Changing a minibinder against a PadR-like transcriptional regulator

The starting design is a 66-residue minibinder that lays two helices against a mostly helical surface of a PadR-like family transcriptional regulator from Pseudomonadota.

Target: MKQIADYTDRSYWQGTIKMSLSKFFVLCVLHRKPMHGYEVVQAVEKTTNGCCSPSEGTVYPVLNEFEAGGYLTSHPEVVQGRQRKVYELTNKGRDAFRVATEAWMDVTQHILASRDATQTRTASSTTPVPQPQGKACCE

Starting design: NWIAEQLKKMLKVVKKKKSVSKDQIQFLMFDLAMFENMVAPYPGDEELERLLKEYKREVEKLKKKQ

Predicted starting complex, target first:
């Protein structure tokens, strides 16, 4: 029987958030240049400064999913006698990255700007009462 | 260029901030890493380089005030 996730479990949310970020950063690093799968793993770790340290077991399913959807292409390349895939964003993949970035930045901008939006609201009756009890905090 | 547009939008928000929390700094540093990766394929693009440097400077200012 399939168990329902425990949404009060910190590790559930950490795993879900890191998976979503790993998908995003796979697109991000491939935006720079085409890469082998092992290079994608390394590049995501470096780009996130270890915040997202995806394993090969995480990255390769993501690469396969994106390729199946037409967001990546791959071609074989022989390196040191072994055949490896080089992955490259398609135009659809570059567009997905742009859309994902815009969505992320829109959320981030609103989170950071929420105090500014509140402060820009016009107060119709403002009667501040000066409190001469203390000195100004920083002169 | 959509990268420049995102940098400009984020700069507008960051320059308006007087202070930020520890969590907000982490978001800004994360976004900085993203912008560095977005700009990297375009060496010599003076607008992207200028915007990225400016964004980094503004983030460092807020980090220092923390």

On the binder's first helix, W2 rests against target F97, R98 and T101, while Q6, M10 and V13 follow the target from M105 to L112. K17, in a loop, hydrogen-bonds to the backbone of target L112. The second helix runs from target L112 past W104 and F25 to R32, with hydrogen bonds from binder D31 to target W104 and binder N37 to target R32.

All structures and binding changes here are computed, not measured in a laboratory. Each design is made from, and compared with, the best so far, called the reference.

1. Q: Would W2F, Q24E and N37F hurt the binder's grip on the target? A: Yes, predicted binding weakens, and no reliable pose emerges. In the reference, W2 meets target F97, R98 and T101, Q24 meets target L112, and N37 hydrogen-bonds to target R32. Phenylalanine cannot make that bond, but any of the changes could be responsible.

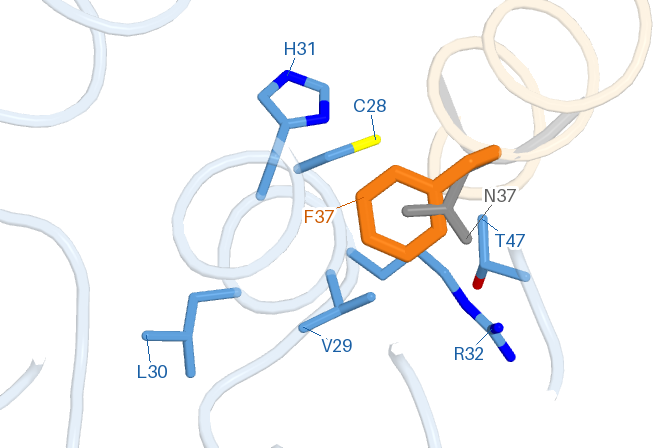
N37F overlaid on the earlier pose near target C28, H31 and R32, with the old side chain gray, the new one orange and target residues blue. Throughout, dashed lines are the polar contacts of just the one model drawn; some don't hold up in repeat predictions, and the text doesn't count them.

2. Q: If I introduce A33V, does binding go down? A: No, it is predicted to hold about steady. Alanine on the second helix only grazes target T47, whereas the larger valine rests against it, and binder F27 gains target K135. The added contact brings no clear benefit, so the reference stays.

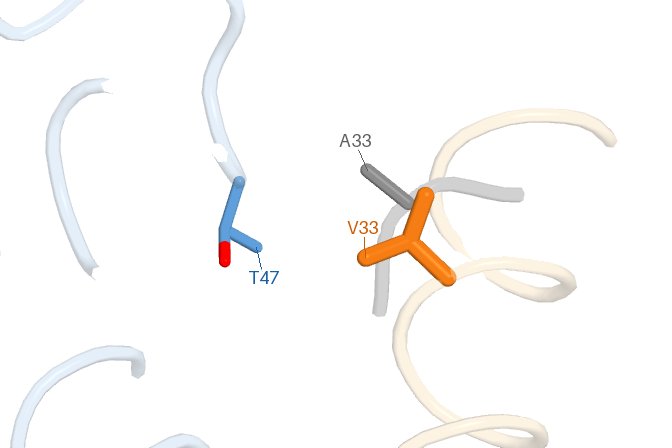
A33V beside target T47.

3. Q: Is M10A beneficial, detrimental or neutral? A: Neutral, by prediction. Methionine on the first helix lies against target T108 and Q109, while alanine scarcely reaches target M105 and Q109. The long side chain seems dispensable in this setting, but the change is not kept.

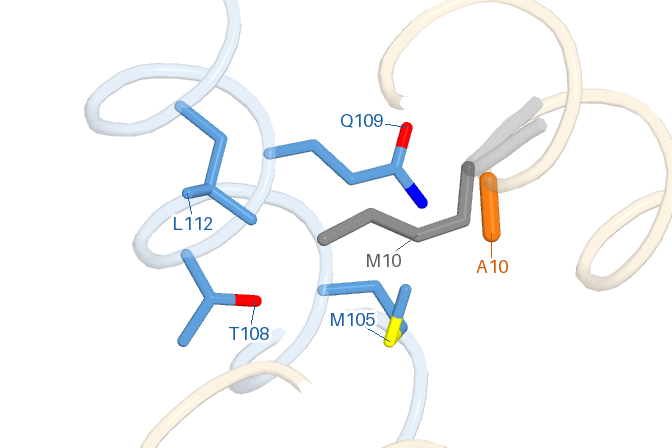
M10A near target M105, T108, Q109 and L112.

4. Q: Would Q6E, F27A and L28F loosen the binder's hold? A: Yes, modelled binding is weaker and the placement is uncertain. The original residues touch target M105, W104 and L112, respectively. A charge beside methionine, lost aromatic packing or crowding could each explain the decline.

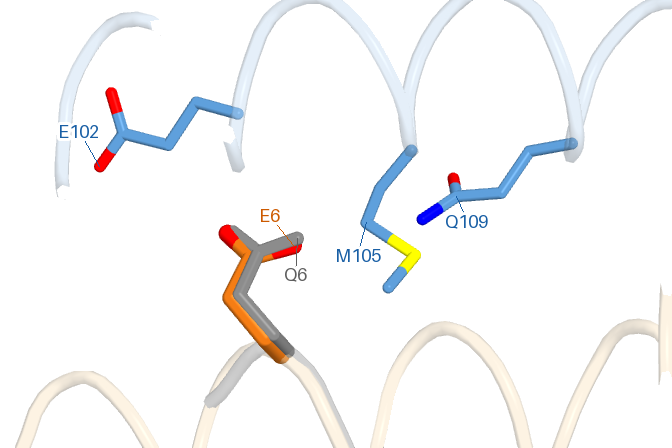
Q6E overlaid on the earlier pose near target E102, M105 and Q109.

5. Q: If I introduce I3A, does binding drop? A: No, predicted binding goes up, and this becomes the reference. I3, on the first helix, only brushes target H31, and alanine has no steady partner. Binder W2 gains a hydrogen bond to target E102, M10 gains target M105, and F30 trades target F25 for C51. Binder D31 and M38 lose their packing against target M105 and F97, respectively. Trimming the side chain may let the helices settle differently.

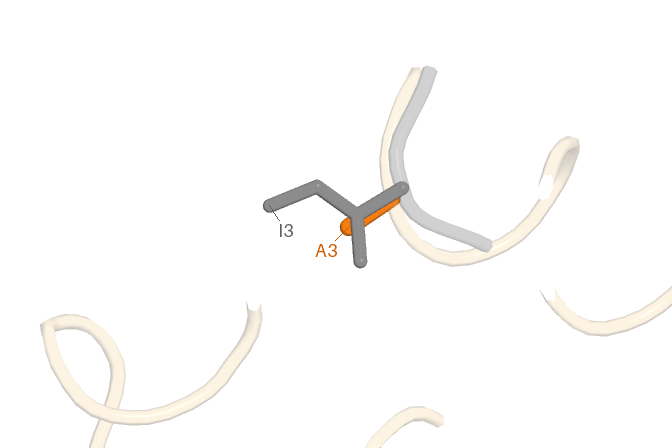
I3A, with the old binder laid onto the new pose and no target residue close enough to draw.

6. Q: Which label fits Q26I with F30I: beneficial, detrimental or neutral? A: Beneficial in the prediction, and both changes carry forward. On the second helix, position 26 has no lasting target contact before or after. Position 30 moves from target T48, C51 and C137 to the ring of F25. That hydrophobic pairing may help, although neither change is tested alone.

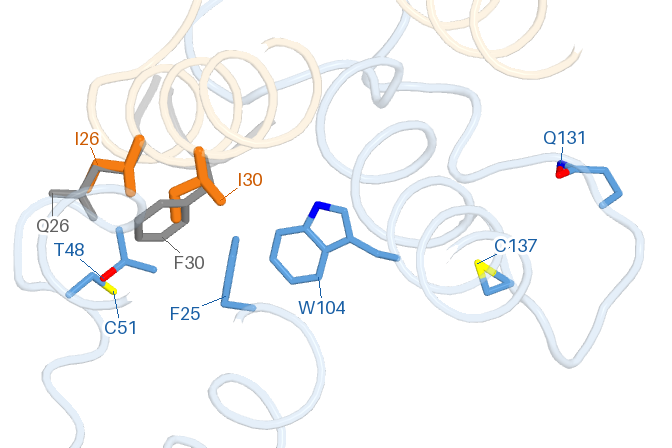
F30I and Q26I with target F25, T48, C51, W104 and C137.

7. Q: Would S19T, I30L and N37Q hurt the grip? A: Yes, they are expected to weaken it. Loop residue 19 loses its hydrogen bond to target T118. Q37 still touches target C28 and R32 but lacks asparagine's hydrogen bonds to target H31 and R32. Leucine at 30 keeps target F25 and adds T48, C51 and W104, so the lost polar contacts may outweigh broader packing.

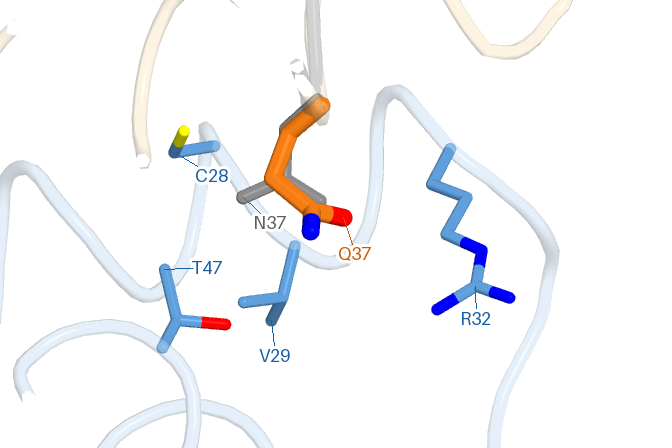
N37Q among target C28, V29, R32 and T47.

8. Q: If I introduce L28P and A40L, does binding go down? A: Yes, predicted binding falls sharply, leaving no dependable pose. In the reference, L28 touches target L112 and A40 touches target R32. Proline probably disrupts the second helix because it lacks a backbone amide hydrogen, though the bulkier leucine could also interfere.

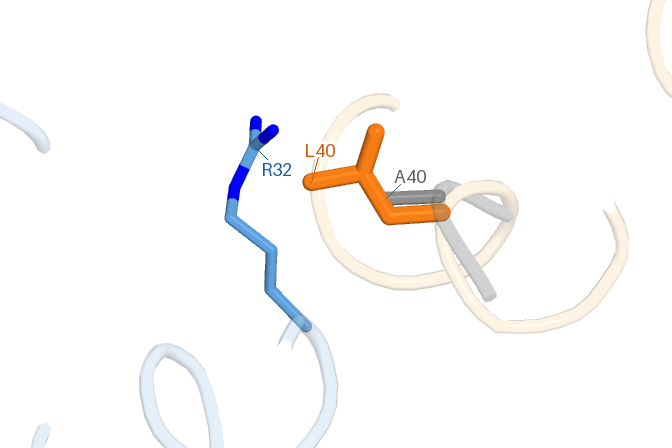
A40L overlaid on the earlier pose beside target R32.

9. Q: Are I30V, N37H and Y42F together beneficial, detrimental or neutral? A: Strongly detrimental, as computed. V30 keeps target F25 and adds L21, and binder A33 also reaches target F25. H37 lies against target C28, V29 and R32, exchanging hydrogen bonds with target H31 and R32 for one with T47. Loop residue 42 loses its faint touch on target H31. These shifts do not readily explain so large a loss.

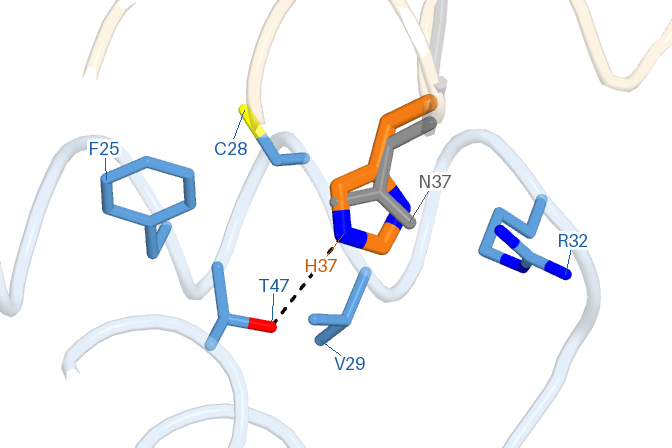
N37H among target F25, C28, V29, R32 and T47.

10. Q: Would V13E, M38R and P41K weaken the binder's hold? A: Yes, modelled binding is far weaker, and the binder cannot be placed reliably. In the reference, V13 meets target L112, P41 meets target H31, and M38 skims target H31 and T101. All become charged. Glutamate is a poor partner for leucine, and the positive charges might be repelled by target R32.

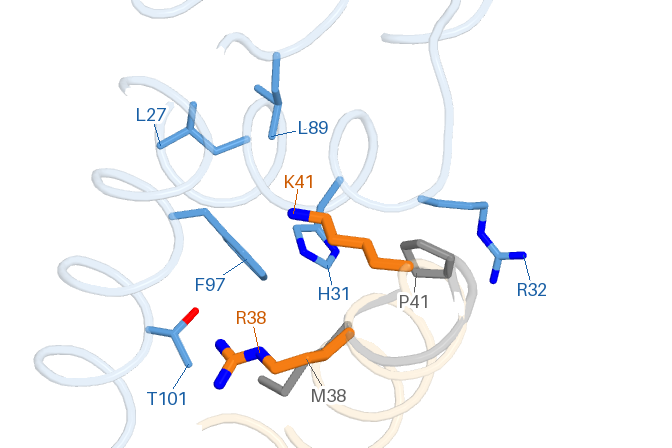
P41K and M38R overlaid on the earlier pose near target H31, R32, F97 and T101.

11. Q: If I introduce W2F and K17L, does binding fall? A: Yes, it is predicted to drop. F2 touches target R98, T101 and E102 but loses the hydrogen bond to E102. L17 rests on target L112, giving up lysine's bond to that backbone and its salt bridge with target D116. Binder M38 gains target F97, apparently too little to compensate.

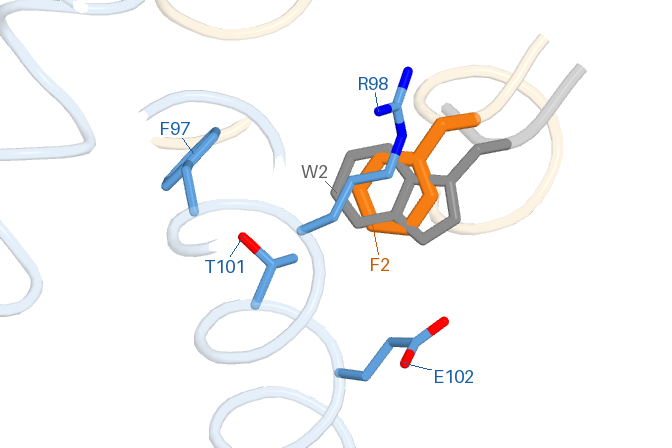
W2F beside target F97, R98, T101 and E102.

12. Q: Is M10E with F35I beneficial, detrimental or neutral? A: Severely detrimental in the prediction, with no trustworthy pose. Binder M10 and F35 both contact target M105, from different helices, and M10 also meets target Q109. Adding a charge and replacing a ring with a branched side chain may spoil this hydrophobic cluster.

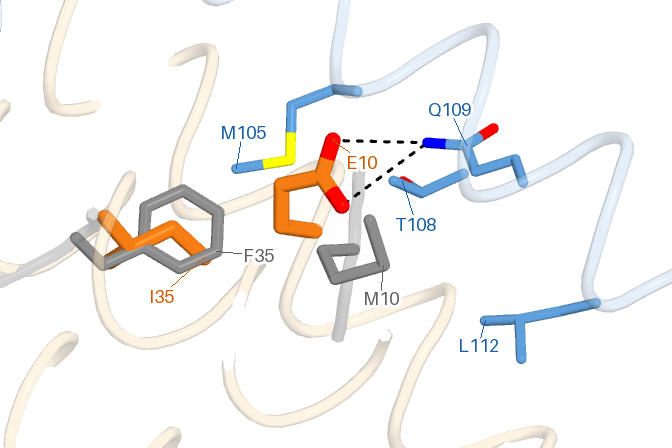
M10E and F35I near target M105, T108, Q109 and L112.

13. Q: Would W2F alone hurt the grip? A: Yes, predicted binding weakens. Phenylalanine lies against target R98, T101 and E102, and binder M38 gains target F97 and T101, but the hydrogen bond to target E102 disappears. Tryptophan's larger ring and its NH donor therefore seem useful, and K17L is not needed to produce a loss.

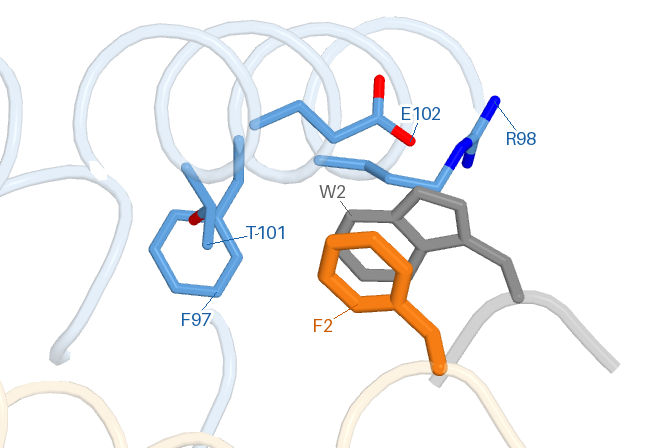
W2F with target F97, R98, T101 and E102.

14. Q: If I introduce W2Y and V13I, does binding go down? A: Yes, computed binding drops steeply. Tyrosine hydrogen-bonds to the backbone of target R98 instead of to E102, and I13 touches target Q109 as well as L112. Binder M10 gains target L112 and M38 gains target F97 and T101, while Q6 loses target M105. The first helix may sit less favorably, but the contacts hardly account for the size of the drop.

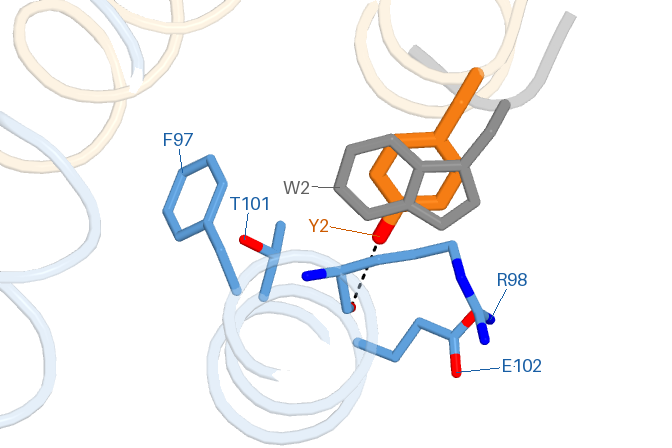
W2Y beside target F97, R98, T101 and E102.

15. Q: Which label fits K9R, L28M and I30M: beneficial, detrimental or neutral? A: Beneficial, by prediction, and all three enter the reference. K9, on the first helix, hardly reaches the target, whereas arginine rests on target M105, forms a salt bridge with D106 and hydrogen-bonds to Q109. M28 retains target L112, and flexible M30 extends from target F25 to C51 and W104. Binder K17 and Q24 gain hydrogen bonds to the backbone of target S114. Both polar contacts and packing may contribute.

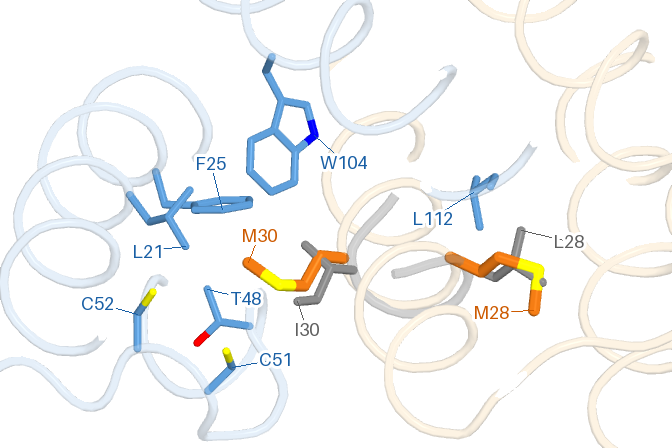
I30M and L28M with target F25, C51, W104 and L112.

16. Q: Would A33G loosen the binder's hold? A: No, it is predicted to improve it, and the change is kept. Alanine now rests on target T47, which glycine only grazes. Binder R9 gains packing against target Q109, while S19 loses a hydrogen bond to target D116. Glycine usually destabilizes helices, and valine here was neutral earlier, so simple crowding is a doubtful explanation and the cause remains unclear.

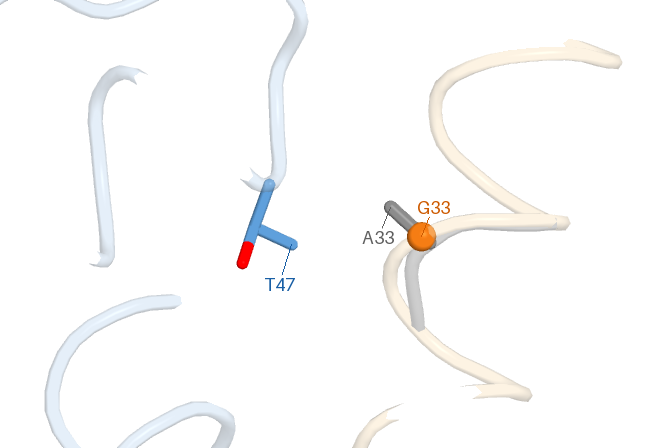
A33G beside target T47.

17. Q: If I introduce D31N, does binding drop? A: No, it is expected to stay about level, and the reference keeps D31. Asparagine preserves the hydrogen bonds from the second helix to target W104 and T108, though not the packing on T108. Binder S19 regains its bond to target D116, and R9 loses packing against target Q109. Hydrogen bonding seems to matter more here than charge.

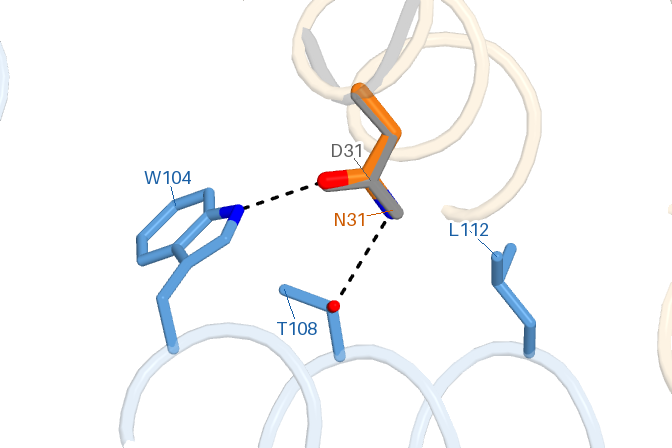
D31N near target W104, T108 and L112.

18. Q: Is Y42L beneficial, detrimental or neutral? A: Highly detrimental, as modelled, with no convincing pose. This loop tyrosine has only a glancing contact with target H31, so the interface does not explain the result. It may instead support the binder's own fold.

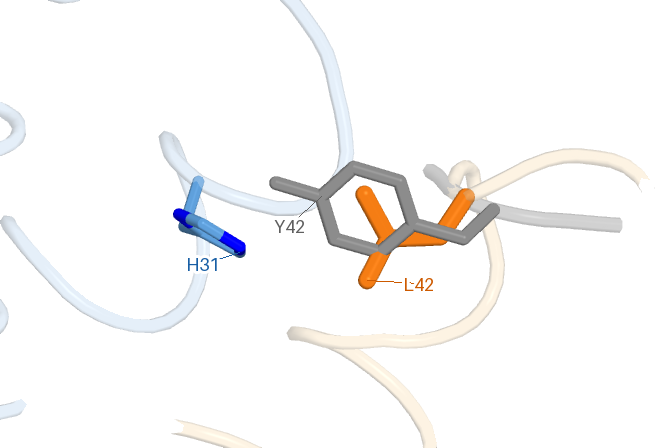
Y42L overlaid on the earlier pose near target H31.

19. Q: Would M10W hurt the grip? A: Yes, predicted binding weakens greatly. Tryptophan keeps methionine's contacts with target M105 and Q109 and adds T108 and L112. However, binder R9 loses packing against target Q109, and K17 loses its bond to the backbone of target S114. Since alanine was tolerated earlier, excess bulk is a plausible cause.

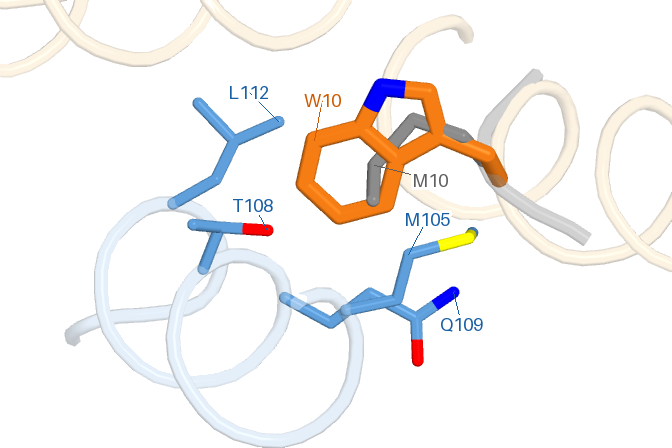
M10W among target M105, T108, Q109 and L112.

Design 16 is the best overall, carrying I3A, K9R, Q26I, L28M, F30M and A33G. Its predicted binding is far better than the starting design's, and its interface is modelled with confidence.

Final design: NWAAEQLKRMLKVVKKKKSVSKDQIIFMMMDLGMFENMVAPYPGDEELERLLKEYKREVEKLKKKQ

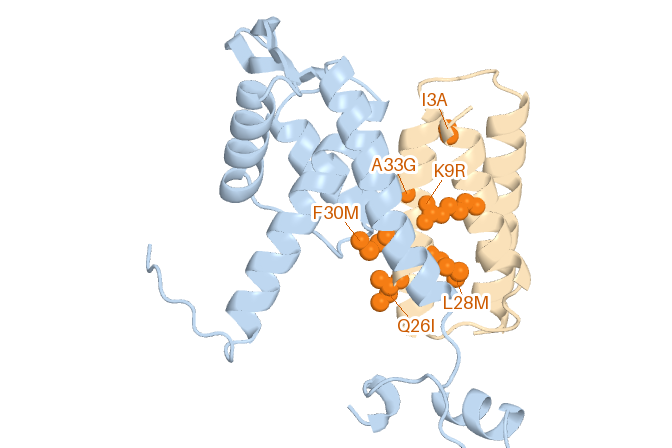
The final complex, with the target pale blue, the binder pale orange and side chains that differ from the start as orange spheres.

Along the first helix, the predictions favor tryptophan at binder position 2, covering target F97, R98 and T101 and bonding to E102, and a small alanine at 3. Arginine at 9, which arrives with other changes, pairs with target D106 and Q109. Moderately sized nonpolar residues at 10 and 13 suit the target stretch from M105 to A113, and lysine at 17 bonds to the backbone of target L112 and S114.

Along the second helix, the favored design sets hydrophobic F27, M28, M30, M34 and F35 against the patch formed by target F25, W104, M105 and L112. Binder position 31 accepts aspartate or asparagine for bonding to target W104 and T108. The predictions also favor glycine at 33 and tyrosine at 42, for reasons the contacts leave open, and asparagine at 37 beside target C28, R32 and T47, although its replacements are never tested alone.

They argue against phenylalanine at binder position 2, tryptophan at 10 and leucine at 42 and, less directly, against proline within the second helix or new charges in place of nonpolar interface residues. Added contact alone does not reliably improve predicted binding.